# Substitutions in a minibinder for a complex 1 LYR domain protein

The target is the Complex 1 LYR protein domain-containing protein from Auriculariales.

Target sequence: MHRPLSGIQREALALYRRALRMVRTKPPATRDHFLALVRSHFRTQAHAVSPRNVSAVEYLMRRTQRTLEGWEDDGVRDVGVTPDMTTGRRK

Starting binder sequence: SSSSESALVRYIKKLLKQIIKQKAEDYGNPEKAEEIIKKISKANEEQLEKVVDIVIELMESIESLDEKEAEKLVDKVFDQLLELFEEQ

Computed backbone of the complex, before any changes:
Amino acid sequence: MHRPLSGIQREALALYRRALRMVRTKPPATRDHFLALVRSHFRTQAHAVSPRNVSAVEYLMRRTQRTLEGWEDDGVRDVGVTPDMTTGRRK
Amino acid sequence: SSSSESALVRYIKKLLKQIIKQKAEDYGNPEKAEEIIKKISKANEEQLEKVVDIVIELMESIESLDEKEAEKLVDKVFDQLLELFEEQ
Repeated sequence: MHRPLSGIQREALALYRRALRMVRTKPPATRDHFLALVRSHFRTQAHAVSPRNVSAVEYLMRRTQRTLEGWEDDGVRDVGVTPDMTTGRRK
Repeated sequence: SSSSESALVRYIKKLLKQIIKQKAEDYGNPEKAEEIIKKISKANEEQLEKVVDIVIELMESIESLDEKEAEKLVDKVFDQLLELFEEQ
């Protein structure tokens, strides 16, 4: 038995770290694309939840985990970043 | 002033600050903890990544330590965190 801090807190930090580590596994030429996706993904998901709502944050973490599993695949070597996924649009 | 910082990043910073405060309450070093908390609030993403690494390692390592060993680890980790922010 150990002294648990909130398991949700540790899990949230680990998921964030996992996302950043995933970016580092990608080819240098496409890392910025993955980083943009990670930032956009968390920004989009965070709009749907209050930081004070732990249950909503947990839901966000599960969705992010599933997305990361897809991005972590060695076969995924680049991703497209579209205007809808970022704040910038084509003119 | 609406910042473009995501709500999730703000939540991660809040979690880190809560963990640091809790470790100081449990194991000591409240002055170091207060300084670290202020620095986390202003951390950029590169610094935040490093803080997250260090804090997760602390949480994992501390599980197997008795209270005296945990106090020493927390003090060492708090120094490590302070050094991280001094490197600008």

All structures and binding outcomes here come from computed models of the interface, not from measurement.

## The R39 edge and the binder's first helix

The first design changes E to F at position 45, in binder helix 3, where the glutamate forms a salt bridge with target R39. It is predicted to bind more weakly than the starting design. The model cannot place this variant reliably, but phenylalanine cannot pair with arginine's charge, which may explain the loss.

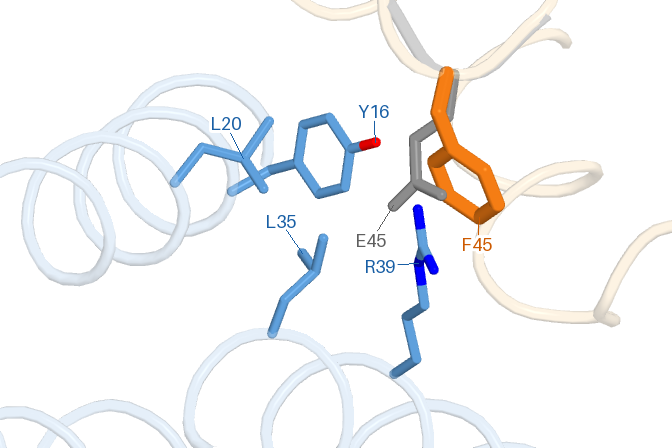
E to F at position 45, overlaid on the earlier pose near target Y16, L20, L35 and R39, with the old side chain gray, the new one orange and target residues blue. Each close-up shows one of several predicted models, with close polar atoms joined by dashes; the discussion ignores those that don't recur across predictions.

Again from the starting design, L becomes I at position 15 and I becomes K at position 56. L15, in helix 1, lies against target Q9 and L13, while I56, in helix 3, meets target L13, A14 and R17. The modelled interaction gets much weaker, and no dependable pose emerges. A lysine among nonpolar groups and beside an arginine is a plausible cause, though the substitutions are not tested separately.

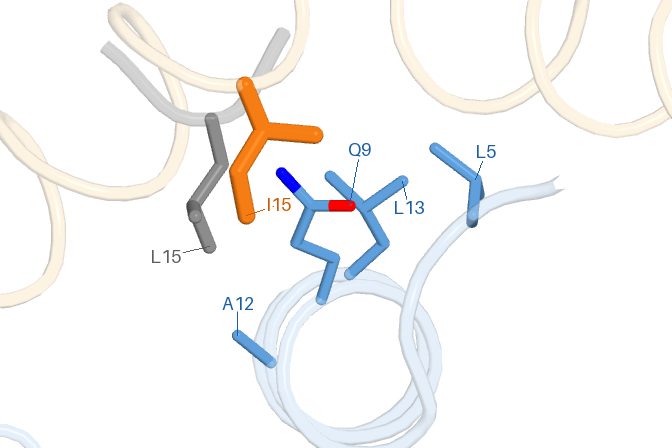
L to I at position 15, with target L5, Q9, A12 and L13.

Q to S at position 22 shortens a helix 1 residue with no consistent target contact. Predicted binding is essentially unchanged. Serine makes no lasting contact either, and the starting design remains the current lead.

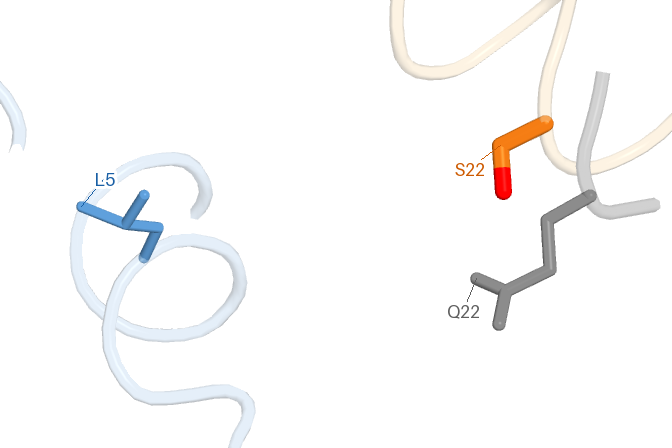
Q to S at position 22, with target L5.

L to A at position 8 trims a helix 1 side chain that rests on target F42. This design is predicted to bind much more tightly and becomes the current lead. A8 touches target R39 as well as F42, binder A7 reaches target R43, and binder Y11 and I12 gain contact with F42. The smaller residue probably lets the helix settle closer to the target.

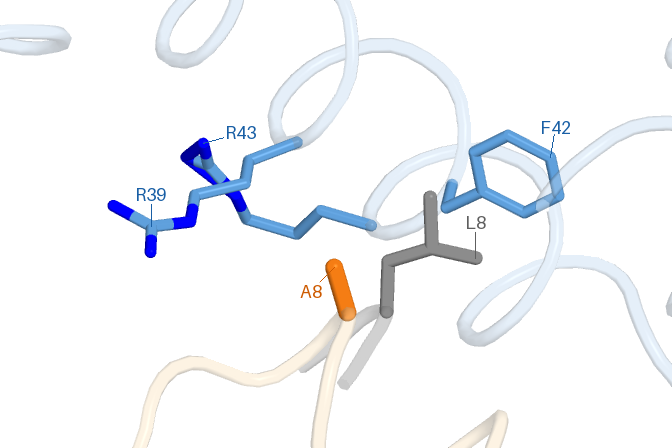
L to A at position 8, with the old binder overlaid on the new pose beside target R39, F42 and R43.

## The surface around target L13 and Q9

The next design combines I to L at position 12 with V to M at position 52. Both original residues, from helices 1 and 3 respectively, contact target L13 and Y16, and I12 also meets F42. Predicted binding falls sharply. L12 keeps only Y16, while M52 extends to target R17, which binder D53 now also touches. Poorer packing at position 12 may be responsible, but the longer methionine could contribute.

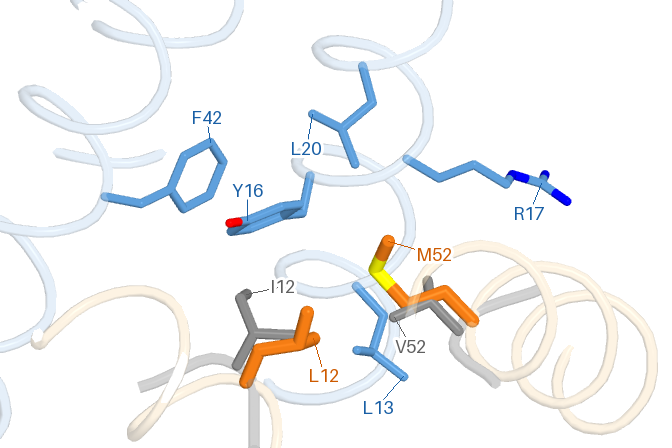
V to M at position 52 and I to L at position 12, with target L13, Y16, R17, L20 and F42.

L to I at position 15 returns, now with E to K at position 60 in helix 3. In the current lead, L15 touches target L13 and E60 lies against target R10. The modelled interaction gets stronger, and both substitutions are carried forward. I15 contacts Q9 as well as L13, while K60 keeps the R10 contact but sits near the like charge of target R17. The added packing may outweigh that repulsion, although neither substitution can be credited alone. That I15 is tolerated here adds to the suspicion on K56 in the earlier pair.

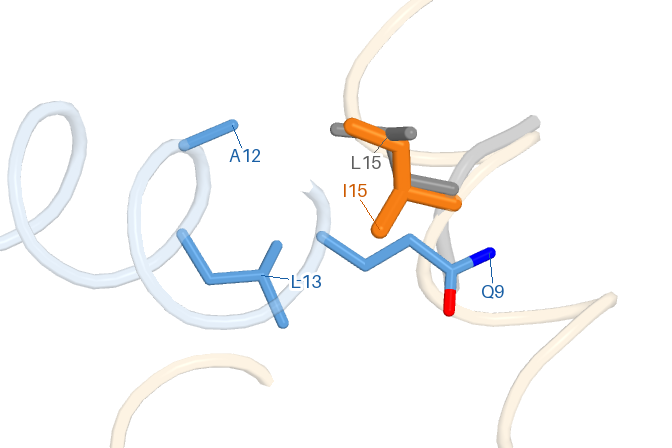
L to I at position 15, with target Q9, A12 and L13.

I to L at position 56 reshapes the side chain facing target L13, A14 and R17. Predicted binding stays about level, and the current lead keeps isoleucine. Leucine preserves those contacts and adds R10, suggesting that either medium-sized aliphatic residue fits.

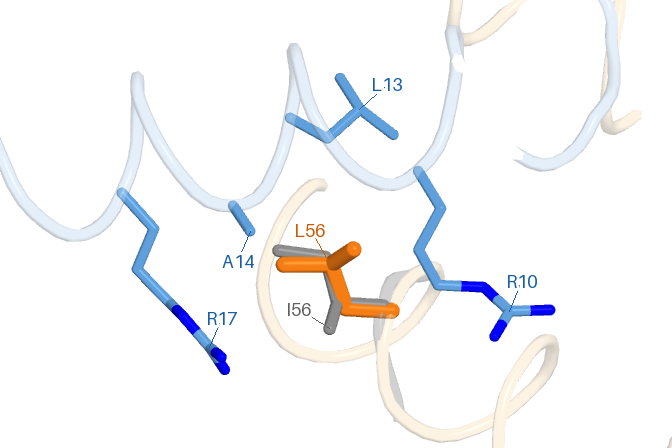
I to L at position 56, with target R10, L13, A14 and R17.

At position 18, in helix 1, Q to Y replaces a hydrogen-bond partner of target Q9. The design is predicted to bind more weakly. Tyrosine leans on Q9 without that bond, and binder K60 is no longer close to target R17. The ring's packing apparently does not make up for the lost polar interaction.

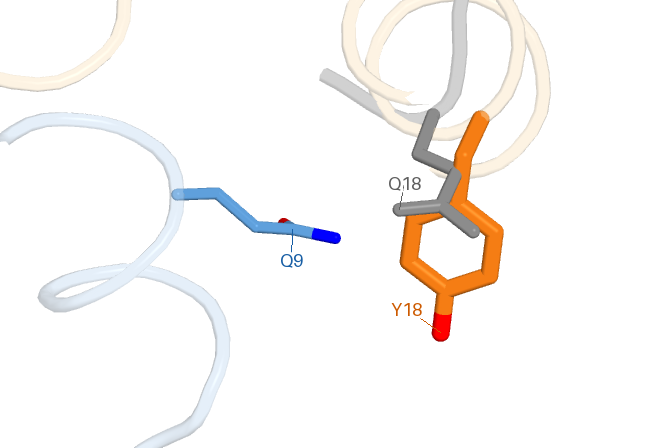
Q to Y at position 18, with target Q9.

I to Y at position 12 puts an aromatic ring where isoleucine meets target L13, Y16 and F42. The result is a much weaker modelled interaction. Y12 keeps these partners and adds target A12, but binder A8 loses target R39, and binder Y11 loses target F42 and V49. The bulkier residue probably pushes its neighbours off the surface.

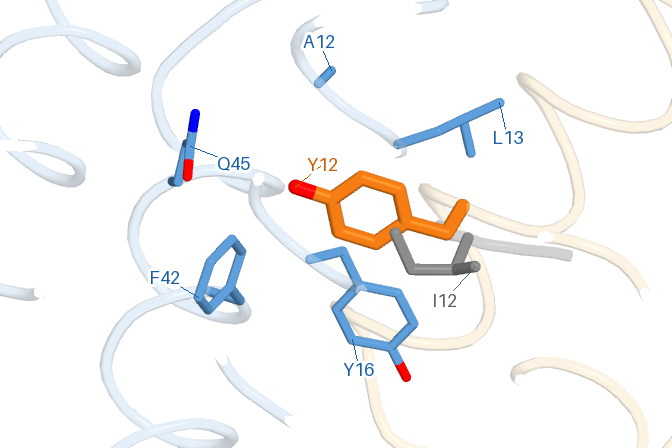
I to Y at position 12, with target A12, L13, Y16, F42 and Q45.

## The helix 1 rim and the arginine-facing side of helix 3

Q to G at position 22 removes a side chain that, in the current lead, hydrogen-bonds to target R3. The prediction shows little difference in binding, and the substitution is not retained. Glycine has no stable target contact, and binder K60 is no longer near target R17. The R3 bond, absent from the starting design, seems to contribute little.

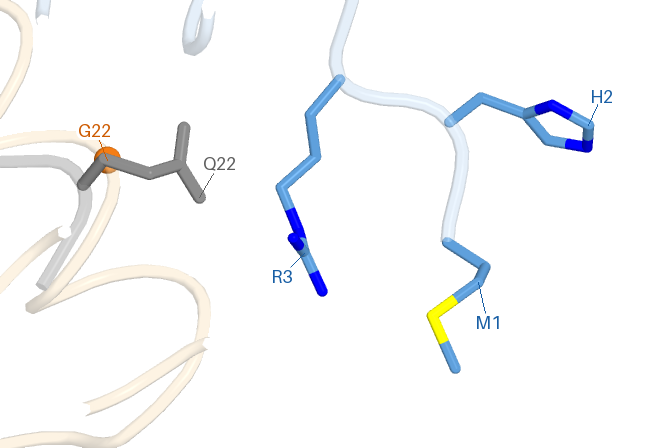
Q to G at position 22, with target M1, H2 and R3.

Two helix 3 substitutions follow, L to Q at position 48 and I to F at position 56. L48 only grazes target Y16, whereas I56 sits against target L13, A14 and R17. Together they are predicted to make binding much weaker. Each new residue keeps its predecessor's partners, and binder V52 gains target R17. However, binder I12 loses target L13, binder D53 loses its salt bridge to target R21, and binder K60 moves away from R17. The larger ring may displace the binder, though glutamine could also unsettle packing between the binder's helices.

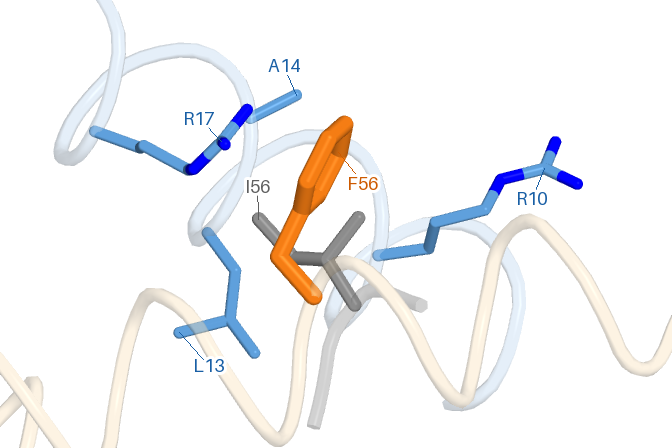
I to F at position 56, with target R10, L13, A14 and R17.

E to D at position 63 shortens the helix 3 residue that forms a salt bridge with target R10. The modelled interaction is about as strong as before, so E63 stays. Aspartate makes the same bridge, suggesting that charge matters more than length here.

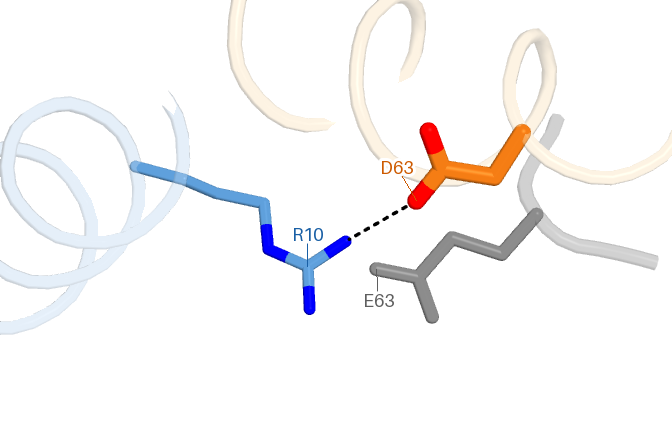
E to D at position 63, with target R10.

I to P at position 56 again alters the contact with target L13, A14 and R17. This time the design is predicted to bind more weakly. Proline retains L13 and R17 but loses A14, while binder V52 picks up R17. Proline likely fills the site less well, and its missing backbone NH may disturb the helix.

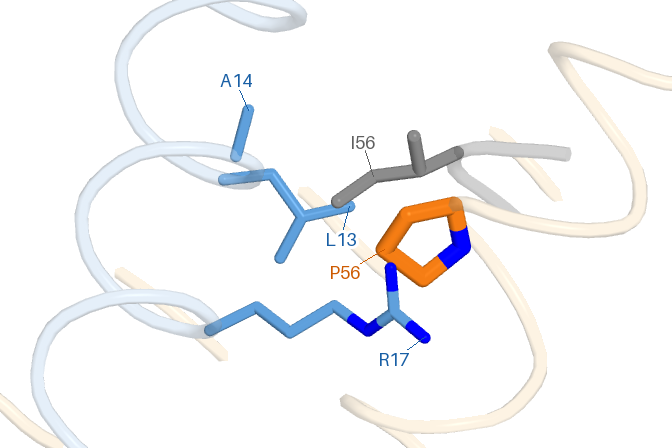
I to P at position 56, with target L13, A14 and R17.

Another design pairs I to M at position 12 with D to L at position 53. I12 contacts target L13, Y16 and F42, and D53, in helix 3, forms salt bridges with target R17 and R21. The modelled interaction gets weaker. M12 keeps the same partners, whereas L53 only rests against R17. Binder Y11 loses target F42, binder V52 loses target Y16, and binder K60 is no longer near R17. Either the missing salt bridges or looser nonpolar packing could account for the decline.

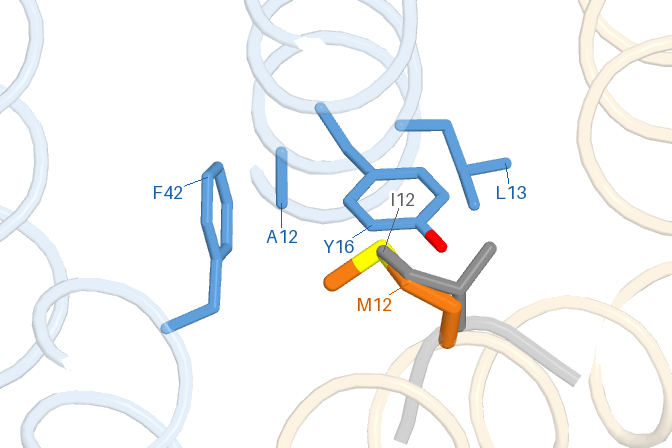
I to M at position 12, with target A12, L13, Y16 and F42.

## The margins of the interface

D to S at position 26 removes a charge from a helix 1 site with no regular target contact. Predicted binding hardly moves, and the current lead stands. Serine also finds no consistent partner, as expected for a position outside the interface.

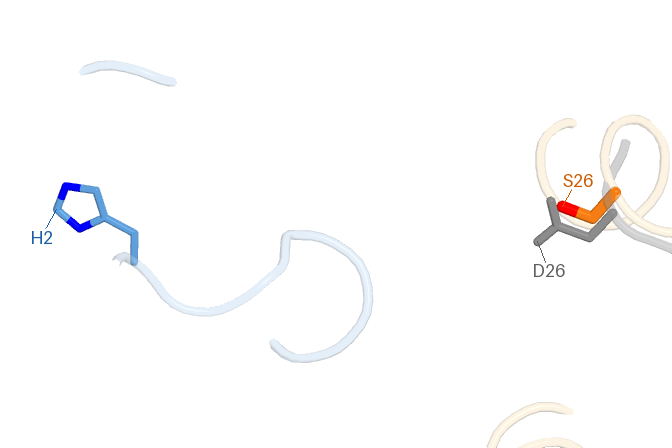
D to S at position 26, with target H2.

L to F at position 48 enlarges the residue that brushes target Y16. Weaker binding is predicted. Phenylalanine makes fuller contact with Y16, but binder V52 loses both target L13 and Y16. The ring may hold helix 3 away from this nonpolar patch.

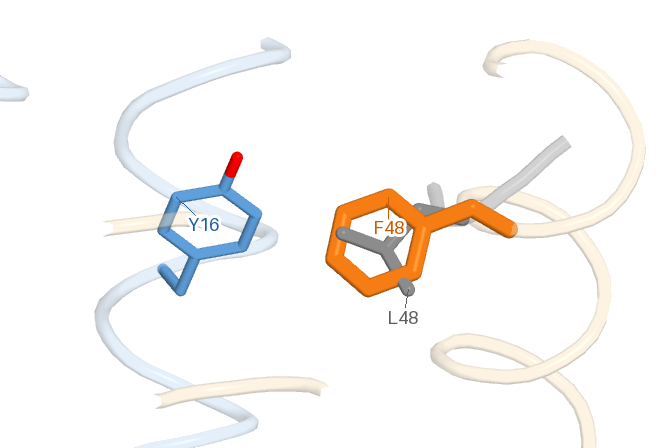
L to F at position 48, with target Y16.

S to Y at position 6 changes a residue in the loop before helix 1 that makes only slight contact with target R39. The design is predicted to bind more tightly and becomes the current lead. Y6 hydrogen-bonds to R39 and lies against both R39 and target K91, although binder V52 loses target Y16. Tyrosine probably suits this edge because its ring can rest along long basic side chains while its hydroxyl remains available for hydrogen bonding.

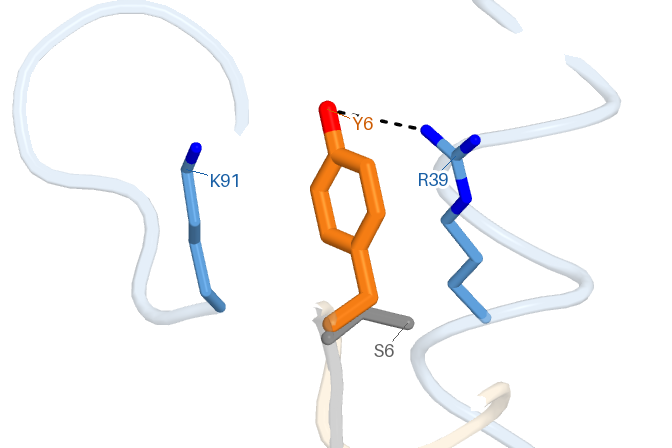
S to Y at position 6, with target R39 and K91.

## The interface as a whole

The best design carries S to Y at position 6, L to A at position 8, L to I at position 15 and E to K at position 60. It is predicted to bind much more tightly than the starting design, and its interface is modelled with confidence.

Final binder sequence: SSSSEYAAVRYIKKILKQIIKQKAEDYGNPEKAEEIIKKISKANEEQLEKVVDIVIELMKSIESLDEKEAEKLVDKVFDQLLELFEEQ

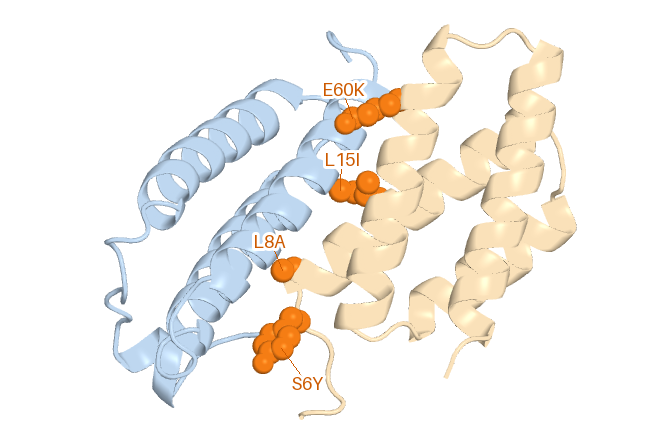
The whole final complex, with the target pale blue, the binder pale orange and the side chains that differ from the start as orange spheres.

The predictions favor closely fitted aliphatic residues over target L13, A14, Y16 and F42: isoleucine at binder position 12, and isoleucine or leucine at 56. Binder I15 and V52 also cover L13, though neither is tested alone. At the R39 edge, the models prefer a small alanine at position 8 and a tyrosine at 6, with binder Y11 lying across target F42, Q45, A46 and V49.

Around this core, the predictions favor glutamine at binder position 18 for target Q9 and acidic partners for the target's arginines. Binder E45 pairs with R39, either acid at 63 with R10, D53 with R17 and R21, and the untested E49 with R24. Binder K60 is compatible with tighter predicted binding, but its own contribution is unknown. Positions 22 and 26 tolerate the smaller residues tried.

The predictions argue against tyrosine at binder positions 12 and 18, phenylalanine at 45 and 48, and proline at 56. Lysine or phenylalanine at 56 and removal of the charge at 53 are also suspect, though each appears only in a paired substitution. An added contact is best avoided when it pulls neighbouring residues off the target.